Designing an antibody Fv against prephenate dehydrogenase

The starting design is an antibody Fv that sits on a helical face of prephenate dehydrogenase from Pseudomonadota. All structures and outcomes described here are computed, not measured.

Target: MHDSVIDRLNDTLKELYHQAIDADKKLAALRAKGQAKFSAVLREDSDFITHADHFMPYVAELAEELELLSSSSEAEYQALLTRMVHKIQLLATTLGQFMRLD

Starting design: VH: EVQLVQSGAEVKEPGSSVKVSCKASGGSLSDYAFSWVRQAPGQGLEWMGVIIPIRGITNYAQKFQGRVTITADESTTTVYMELSSLRSDDTALYYCARQDYLGGPRFAFFVPFDPWGQGTLVTVSS VL: AIRMTQSPSSLSASVGDRVTITCRASQSIKNDLNWYQQKPGKAPKVLIYGAKYLQSGVPSRFSGSGSGTDFTLTISRLQPEDFATYYCQQTRKLPLSFGGGTKVEIK

In silico complex, binder last:
């Protein structure tokens, strides 16, 4: 019975979605001025499969993983949950740091 | 700016079918979900169903199950809604609406409808 | 299916008035509620998502509040361009559903 954990993760992802909208608008504005040239917003050695030049694709990966977590076997659940929480923490931290940049 | 452009108004006989098209100007359908919503004259908005083209997933409101088919054609970036066995109370304005698809059905539901097509009036003669 | 009850069905108000529109869900939808504006002859336009988040480009006089089953859309200083019908939409469960609408008429 994992419904409450899944619901809390889903609510967290909705917050990250909102933050990614704002962050991706800031990125677009910086790129229009030639002030952001990087090809990926997270390092290649992260646990994300996605390597994208804006934040929303990373939220999308987590949304897909939430569906996988909700249908996982009991044996797989804890490992998937642990990895997903670490990815959420990394993305949330990176979004926060990015939004504080001048 | 992305636009959804729908096919023109149609007048149909009872018992026939209508197929309404919705062309997305943004190139690819694969990052999006598309819903169909209808509005009978003087009435509110009624959700009919959704397609997630990259997954080939559809879901229909129970009221329309068995009469509605929603499809997508990536090569023309067009989504279709076909409603069969038409009757007079199917007279309505039919909208397509887009949602960002975020990798799972939970987020297709959360994301608001933006943009909407201009609407297609389907009139079923009495 | 989750029923959405919207009230009032219509109202008249003067420019500058504070207008509130309410929406009630038949079961908890947490914060999974959107608000749309529809002007005559036009497609609906999203104003608020996630009960309280203002869509980009929407004037700040629009605000949303509530959670669980009871939600409110507020227009703090009604403008002539706000003459429209407003709809709530729950996004918690399929089938998605809309409230019956609130027509706002400006005196």
């Amino acid at each position: 019975m994992h419904d409450s954990v899944i619901d809390r993760l889903n609510d967290t992802l909705k917050e990250l979605y909102h933050q990614a909208i704002d962050a991706d608008k800031k990125l677009a504005a910086l790129r229009a001025k030639g002030q952001a040239k990087f090809s990926a917003v997270l390092r290649e050695d992260s646990d994300f499969i996605t390597h994208a030049d804006h934040f929303m694709p990373y939220v999308a990966e987590l949304a897909e993983e939430l569906e996988l977590l909700s249908s996982s076997s009991e044996a797989e659940y804890q490992a998937l949950l642990t990895r997903m929480v670490h990815k959420i923490q990394l993305l949330a931290t990176t979004l926060g740091q990015f939004m504080r940049l001048d | 700016e992305v636009q959804l452009v729908q096919s023109g108004a149609e007048v149909k006989e009872p018992g026939s079918s209508v197929k309404v098209s919705c062309k997305a100007s943004g190139g690819s359908l694969s990052d999006y979900a598309f819903s169909w919503v209808r509005q009978a004259p003087g009435q509110g908005l009624e959700w009919m169903g959704v397609i997630i083209p990259i997954r080939g997933i559809t879901n229909y409101a129970q009221k329309f199950q068995g009469r509605v088919t929603i499809t997508a054609d990536e090569s023309t970036t067009t989504v279709y809604m076909e409603l069969s066995s038409l009757r007079s109370d199917d007279t309505a304005l039919y909208y397509c609406a887009r949602q960002d698809y975020l990798g799972g059905p939970r987020f297709a539901f959360f994301v608001p409808f933006d943009p909407w097509g201009q609407g297609t009036l389907v009139t079923v003669s009495s | 299916a989750i029923r959405m009850t919207q009230s009032p069905s219509s109202l008249s108000a003067s420019v500058g008035d504070r207008v509130t529109i309410t929406c009630r869900a038949s079961q908890s939808i947490k914060n999974d509620l959107n608000w749309y504006q529809q002007k005559p002859g036009k497609a609906p336009k999203v104003l608020i998502y996630g009960a309280k988040y203002l869509q980009s480009g929407v004037p700040s006089r629009f605000s949303g509040s509530g959670s669980g089953t009871d939600f409110t859309l507020t227009i703090s200083r009604l403008q002539p361009e706000d003459f429209a019908t407003y709809y709530c939409q729950q996004t918690r469960k399929l089938p998605l559903s809309f409230g019956g609408g609130t027509k706002v008429e400006i005196k």

Numbering is sequential along each chain, with no antibody scheme. Binder residues are marked heavy or light, and unmarked residues belong to the target.

CDR-H3 covers the middle of the site, where heavy L102, F107, F110 and V111 rest against target L13, K14, Y17, A60 and A63. Salt bridges flank this patch: heavy R55 pairs with target E64, light K30 and R92 with D7, and light D32 with K14. Light Y49 and Y53 meet target H18. Each variant is built on the incumbent, the best design so far, and compared with it.

1. What happens with heavy P105I and light Y53W, where the proline lies against target E67 and the tyrosine against H18? Predicted binding is greatly improved, and this variant becomes the incumbent. Light W53 spreads across target K14, E15 and H18, while heavy I105 only grazes E67. The broader ring is the likelier source of the gain, though the mutations are not tested separately.

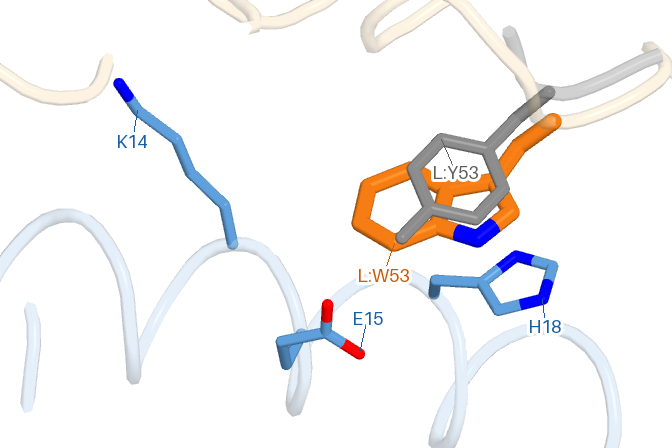
Light Y53W beside target K14, E15 and H18, with the old side chain gray, the new one orange and the target's residues blue. Dashes in these pictures mark polar contacts in a single prediction; the text goes by what most predictions agree on, which may be fewer bonds.

2. Heavy R106 touches target N10 and forms a salt bridge with E67, and light W53 covers K14, E15 and H18. How do heavy R106V and light W53R fare? They are predicted to impair binding, so the incumbent stays. Light R53 gains a salt bridge with E15 but leaves K14, and heavy V106 makes only glancing contacts. The new charge pair apparently cannot repay the combined losses.

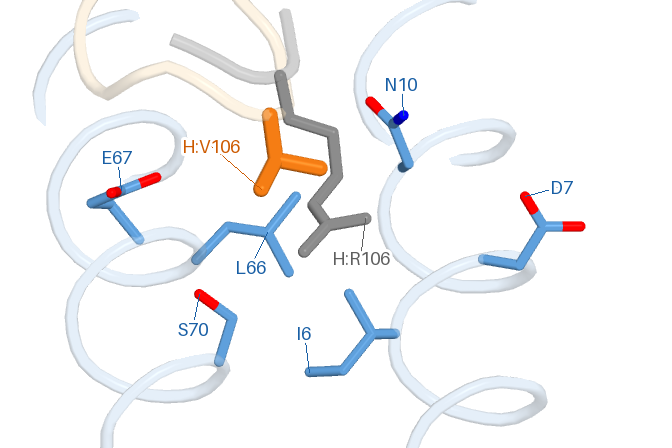
Heavy R106V among target residues including N10, E67 and S70.

3. What follows from heavy F107L/F110M, when the first ring touches target L13, K14, Y17 and A63 and the second K14 and Y17? The pair is expected to hurt badly and is dropped. Neither replacement reaches Y17, and heavy L107 also loses L13. Both are still hydrophobic, which suggests that this patch needs the size and flat shape of a ring.

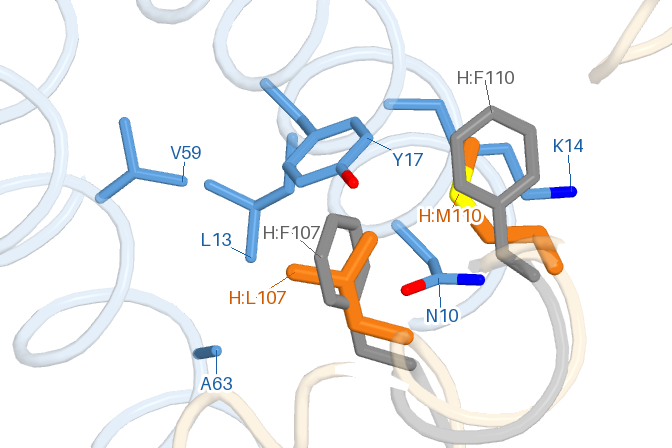
Heavy F107L/F110M with target L13, K14, Y17 and A63.

4. Heavy G104 skims target A63, E64 and E67, while light W53 spans K14, E15 and H18. What do heavy G104N and light W53Y do? Predicted binding is reduced, and neither is kept. Heavy N104 hydrogen-bonds to the backbone of A63 and light Y53 to E15, but the smaller ring gives up K14. Coverage may matter more here than added hydrogen bonds.

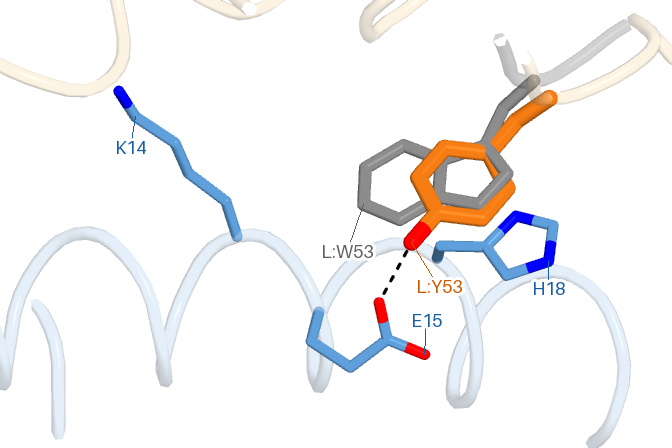
Light W53Y next to target K14, E15 and H18.

5. How does the design respond to heavy D100P/F110N, which replaces an aspartate at the fringe of target Y17 and a ring against K14 and Y17? Predicted binding is sharply reduced, leaving the incumbent in place. Heavy N110 retains only K14, and light W53 slips off that lysine. A small polar side chain probably covers Y17 poorly, and proline may also strain the loop.

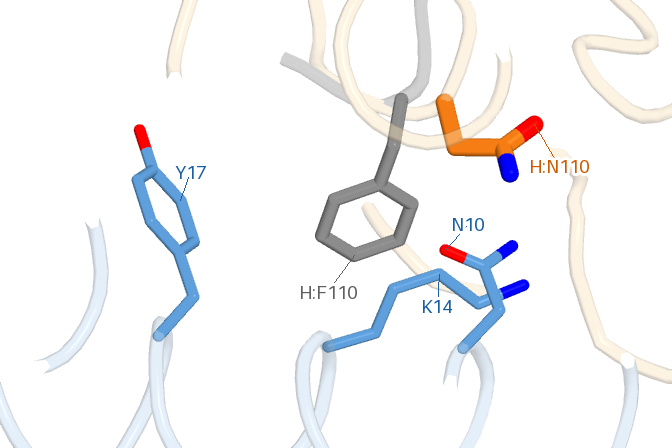
Heavy F110N with target N10, K14 and Y17.

6. What if heavy R106V, replacing the arginine at target N10 and E67, comes with light W53Y at the K14, E15 and H18 patch? This combination is predicted to impair binding severely and is discarded. Heavy V106 has no lasting contact, and light Y53 holds only H18. Since variant 2 shares the valine and suffers less, arginine seems the better stand-in for light W53 in this setting.

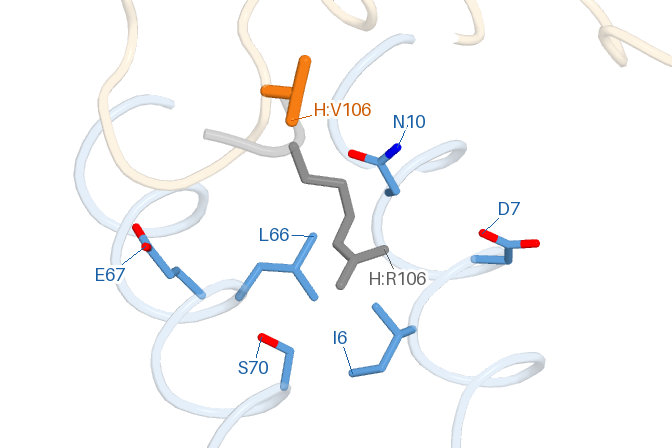
Heavy R106V near target N10, E67 and S70.

7. Heavy S28 makes no regular contact with the target, whereas heavy R106 engages N10 and E67. What comes of heavy S28T/R106P? Predicted binding is essentially unchanged, and the incumbent stands. Heavy T28 stays clear, heavy P106 just brushes N10, and heavy R55 picks up a salt bridge with E67. The original bridge therefore looks dispensable, so its loss alone is unlikely to explain variants 2 and 6.

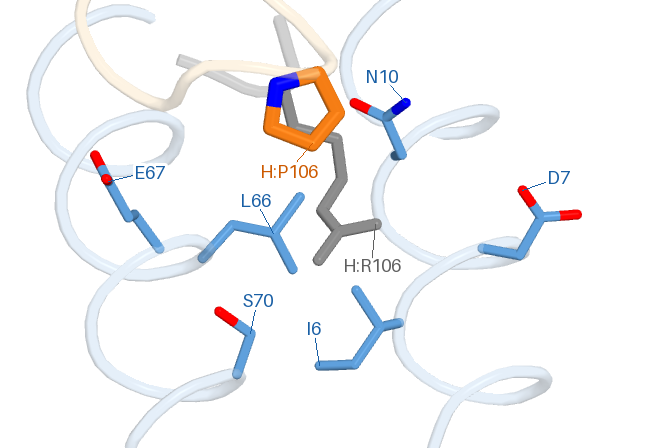
Heavy R106P near target N10, E67 and S70.

8. What is the effect of heavy D100F/L102N, given that the aspartate grazes target Y17 and the leucine nestles against Y17, M56 and A60? It is expected to hurt, and the variant is set aside. Heavy N102 keeps only A60, and heavy F100 finds no stable partner. An amide likely suits this nonpolar patch less well than leucine does.

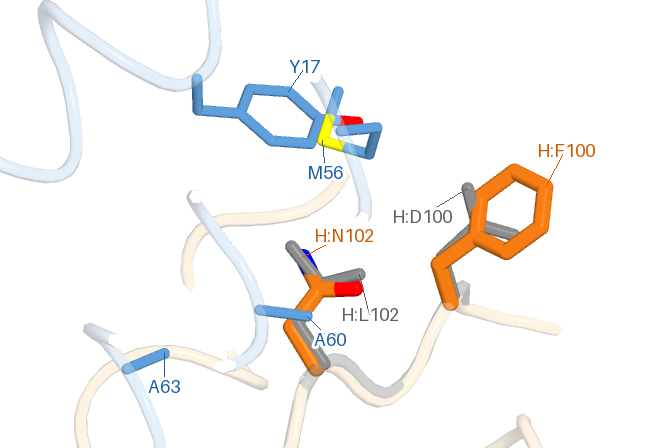
Heavy L102N/D100F with target Y17, M56, A60 and A63.

9. Heavy R55 pairs with target E64, heavy I105 skims E67, and light K52 skims E15. Where do heavy R55N/I105N and light K52E lead? Predicted binding is greatly reduced, and all are rejected. Heavy N55 and light E52 are out of contact, while heavy N105 remains marginal. Removing positive charge and adding negative charge plausibly works against such an acidic surface.

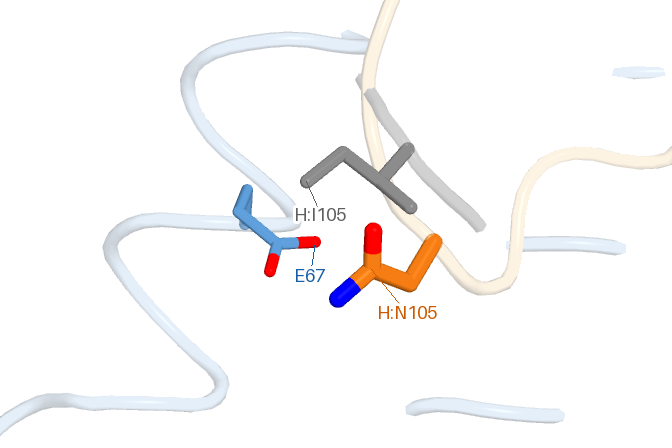
Heavy I105N beside target E67.

10. What about heavy G104S/R106N/F110W, changing the glycine near target A63, the arginine at N10 and E67, and the ring on K14 and Y17? The set is predicted to improve binding and forms the new incumbent. Heavy S104 settles against A63, heavy W110 keeps K14 and Y17, and heavy N106 lightly touches N10. Heavy D100 gains a hydrogen bond to Y17, and heavy R55 a bridge to E67. A snugger fit is plausible, but no single mutation can claim the credit.

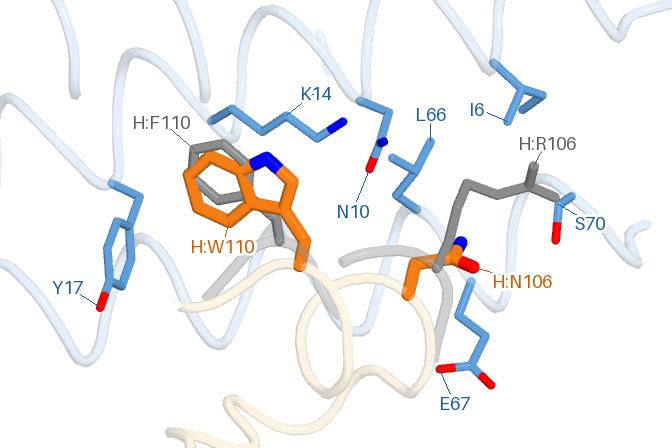
Heavy R106N/F110W with target N10, K14, Y17 and E67.

11. Heavy N106 brushes target N10, heavy P112 is out of contact, and light W53 covers K14, E15 and H18. How do heavy N106V/P112A and light W53Y perform? They are expected to hurt considerably and are not retained. Light Y53 hydrogen-bonds to E15 but loses K14, a likely cost. Contacts at the heavy positions hardly change, so any effect there may come through loop shape.

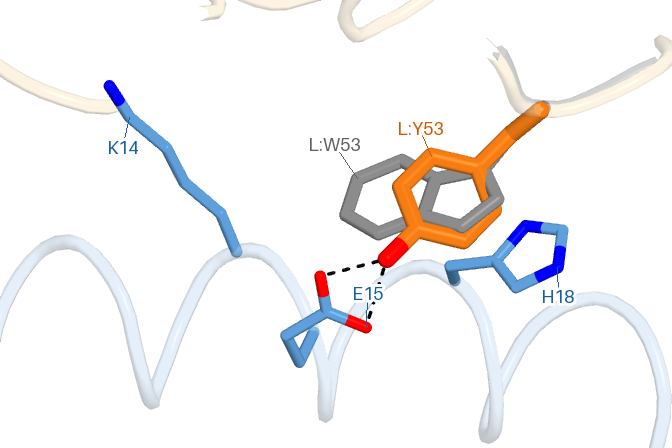
Light W53Y against target K14, E15 and H18.

12. What results from heavy V111A and light S56L, when the valine rests on target Y17 and the serine just reaches K25? Predicted binding is improved, and both pass into a new incumbent. Light L56 lies against I21 and K25, heavy A111 withdraws from Y17, and light R92 adds a salt bridge with D11. Extra hydrophobic contact at the rim may outweigh what the valine supplied.

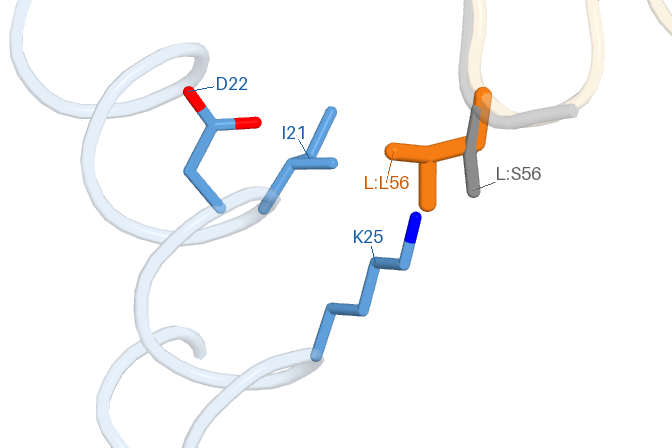
Light S56L with target I21, D22 and K25.

13. Light Y49, a framework residue, leans on target Y17 and hydrogen-bonds to H18, and light L56 meets I21 and K25. What does light Y49N/L56V bring? It is predicted to impair binding heavily, so the incumbent holds. Light N49 preserves the hydrogen bond but loses Y17, and light V56 falls out of contact. Both side chains seem too short to cover their patches.

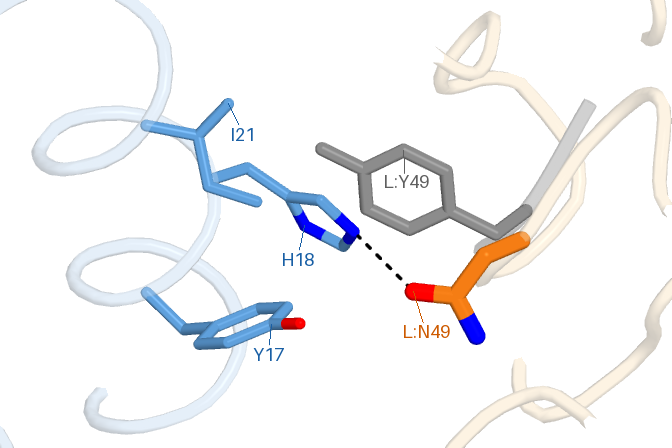
Light Y49N with target Y17, H18 and I21.

14. How do heavy N106D and light D32N behave, where the asparagine grazes target N10 and the aspartate pairs with K14 close to D11? Predicted binding is much reduced, and the pair is dropped. Heavy D106 puts a negative charge near D7, while light N32 offers K14 only a hydrogen bond. Repulsion and the lost salt bridge could both contribute.

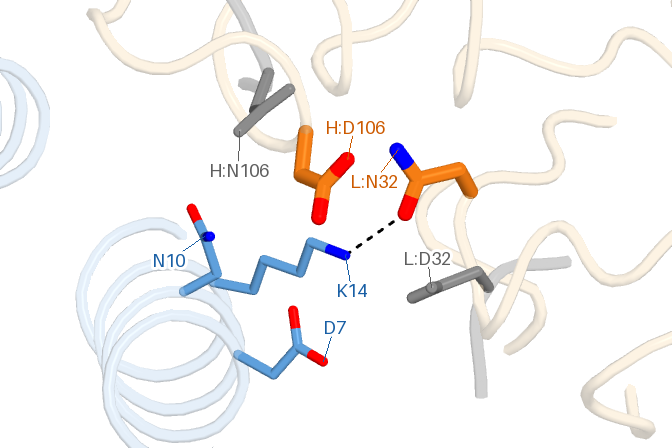
Heavy N106D and light D32N with target D7, N10 and K14.

15. Heavy S104 touches target A63 and hydrogen-bonds to E67, and light W53 lies over K14, E15 and H18. What happens under heavy S104N and light W53H? They are expected to hurt severely and go no further. The binder can no longer be placed reliably, so contacts cannot explain the result. It does echo variant 4, which pairs the same asparagine with a smaller ring.

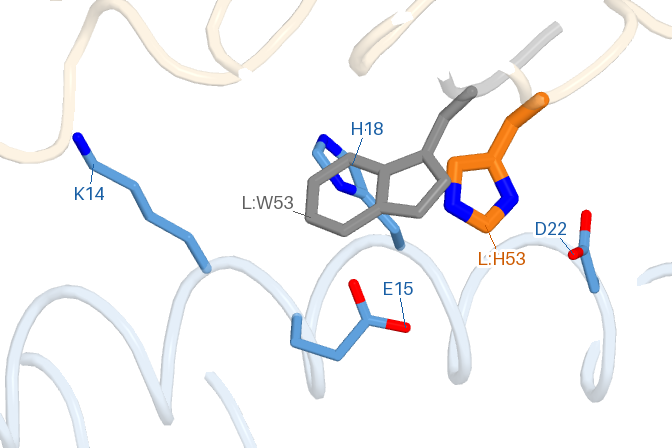
Light W53H with target K14, E15, H18 and D22.

16. What of heavy I105V and light D32S/R92N, when the isoleucine's backbone bonds to target E67, the aspartate pairs with K14, and the arginine with D7 and D11? Predicted binding is greatly reduced, and the incumbent remains. The modelled complex is too uncertain to read new contacts from. Losing the light chain's charge pairs is a reasonable suspect, but only that.

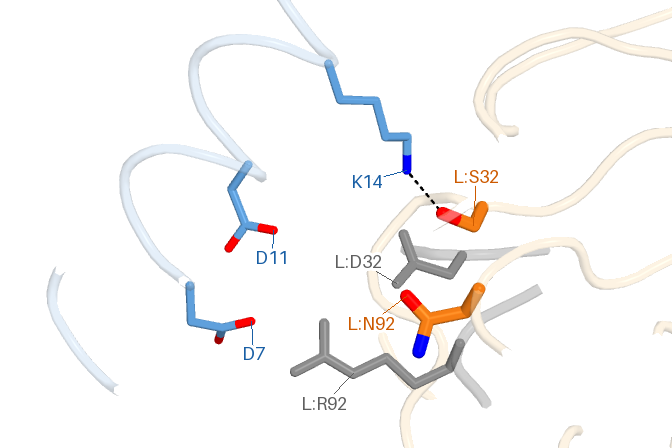
Light R92N/D32S with target D7, D11 and K14.

17. Light K30 forms salt bridges with target D7 and D11, and light D32 with K14. How does light K30F/D32N turn out? It is predicted to impair binding markedly and is not adopted. Light F30 lies against the aspartates without balancing their charge, and light N32 hardly meets K14. The binder shifts, taking heavy F107 off Y17 and light L56 off I21, which suggests that these charges help hold it in register.

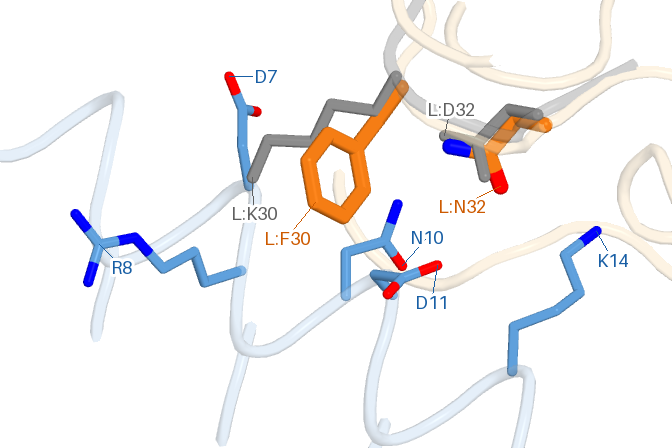
Light K30F/D32N with target D7, D11 and K14, the old binder laid onto the new pose.

18. What do heavy D100K and light W53Y yield, replacing the aspartate bonded to target Y17 and the ring across K14, E15 and H18? They are expected to hurt a great deal, and neither is kept. Heavy K100 loses the hydrogen bond, and light Y53 bonds to E15 but leaves K14. Heavy F107 also comes off Y17, so the loss is probably spread across the site.

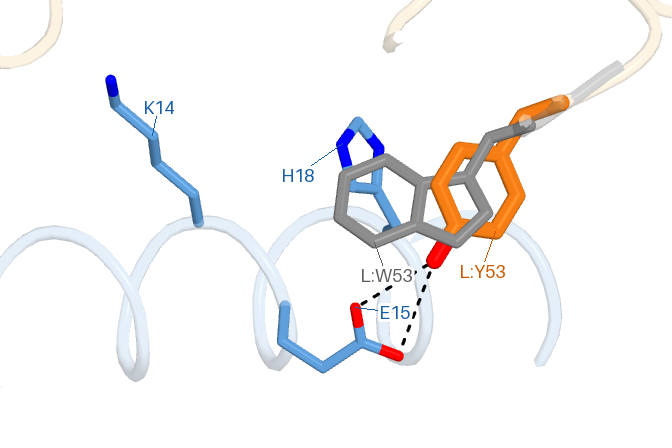
Light W53Y alongside target K14, E15 and H18.

The best design overall is variant 12, carrying heavy G104S/P105I/R106N/F110W/V111A and light Y53W/S56L. Its predicted binding is greatly improved over the start, and its interface is modelled with confidence.

Final design: VH: EVQLVQSGAEVKEPGSSVKVSCKASGGSLSDYAFSWVRQAPGQGLEWMGVIIPIRGITNYAQKFQGRVTITADESTTTVYMELSSLRSDDTALYYCARQDYLGSINFAFWAPFDPWGQGTLVTVSS VL: AIRMTQSPSSLSASVGDRVTITCRASQSIKNDLNWYQQKPGKAPKVLIYGAKWLQLGVPSRFSGSGSGTDFTLTISRLQPEDFATYYCQQTRKLPLSFGGGTKVEIK

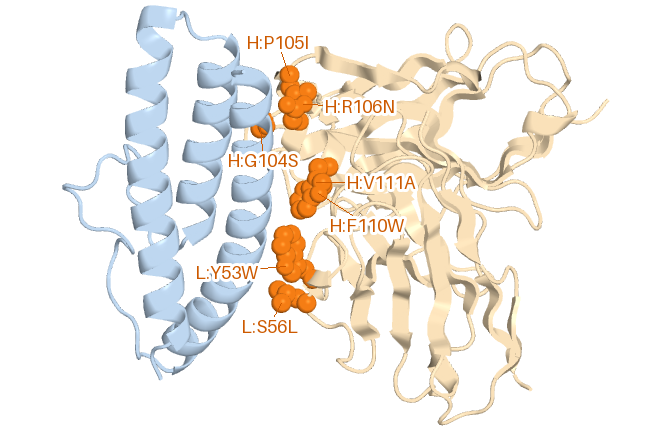
The whole final complex, with the target pale blue, the binder pale orange and side chains that differ from the start as orange spheres.

What does this target want from a binder? Mutations come in groups here, so each preference is an inference. The predictions favor large nonpolar side chains around target Y17: aromatic rings at heavy 107 and 110 and light 49, and leucine at heavy 102. They favor tryptophan at light 53, spanning target K14, E15 and H18, and leucine at light 56, reaching I21 and K25.

Around that core, they favor matched charges, with light K30 and R92 facing target D7 and D11, and light D32 facing K14. Heavy D100 and S104 supply hydrogen bonds to target Y17 and E67, and heavy 106 does not appear to need a salt bridge.

The predictions disfavor shrinking the core side chains, trading ring coverage for a hydrogen bond, neutralizing the light chain's charge pairs, and placing negative charge beside the target's acidic residues.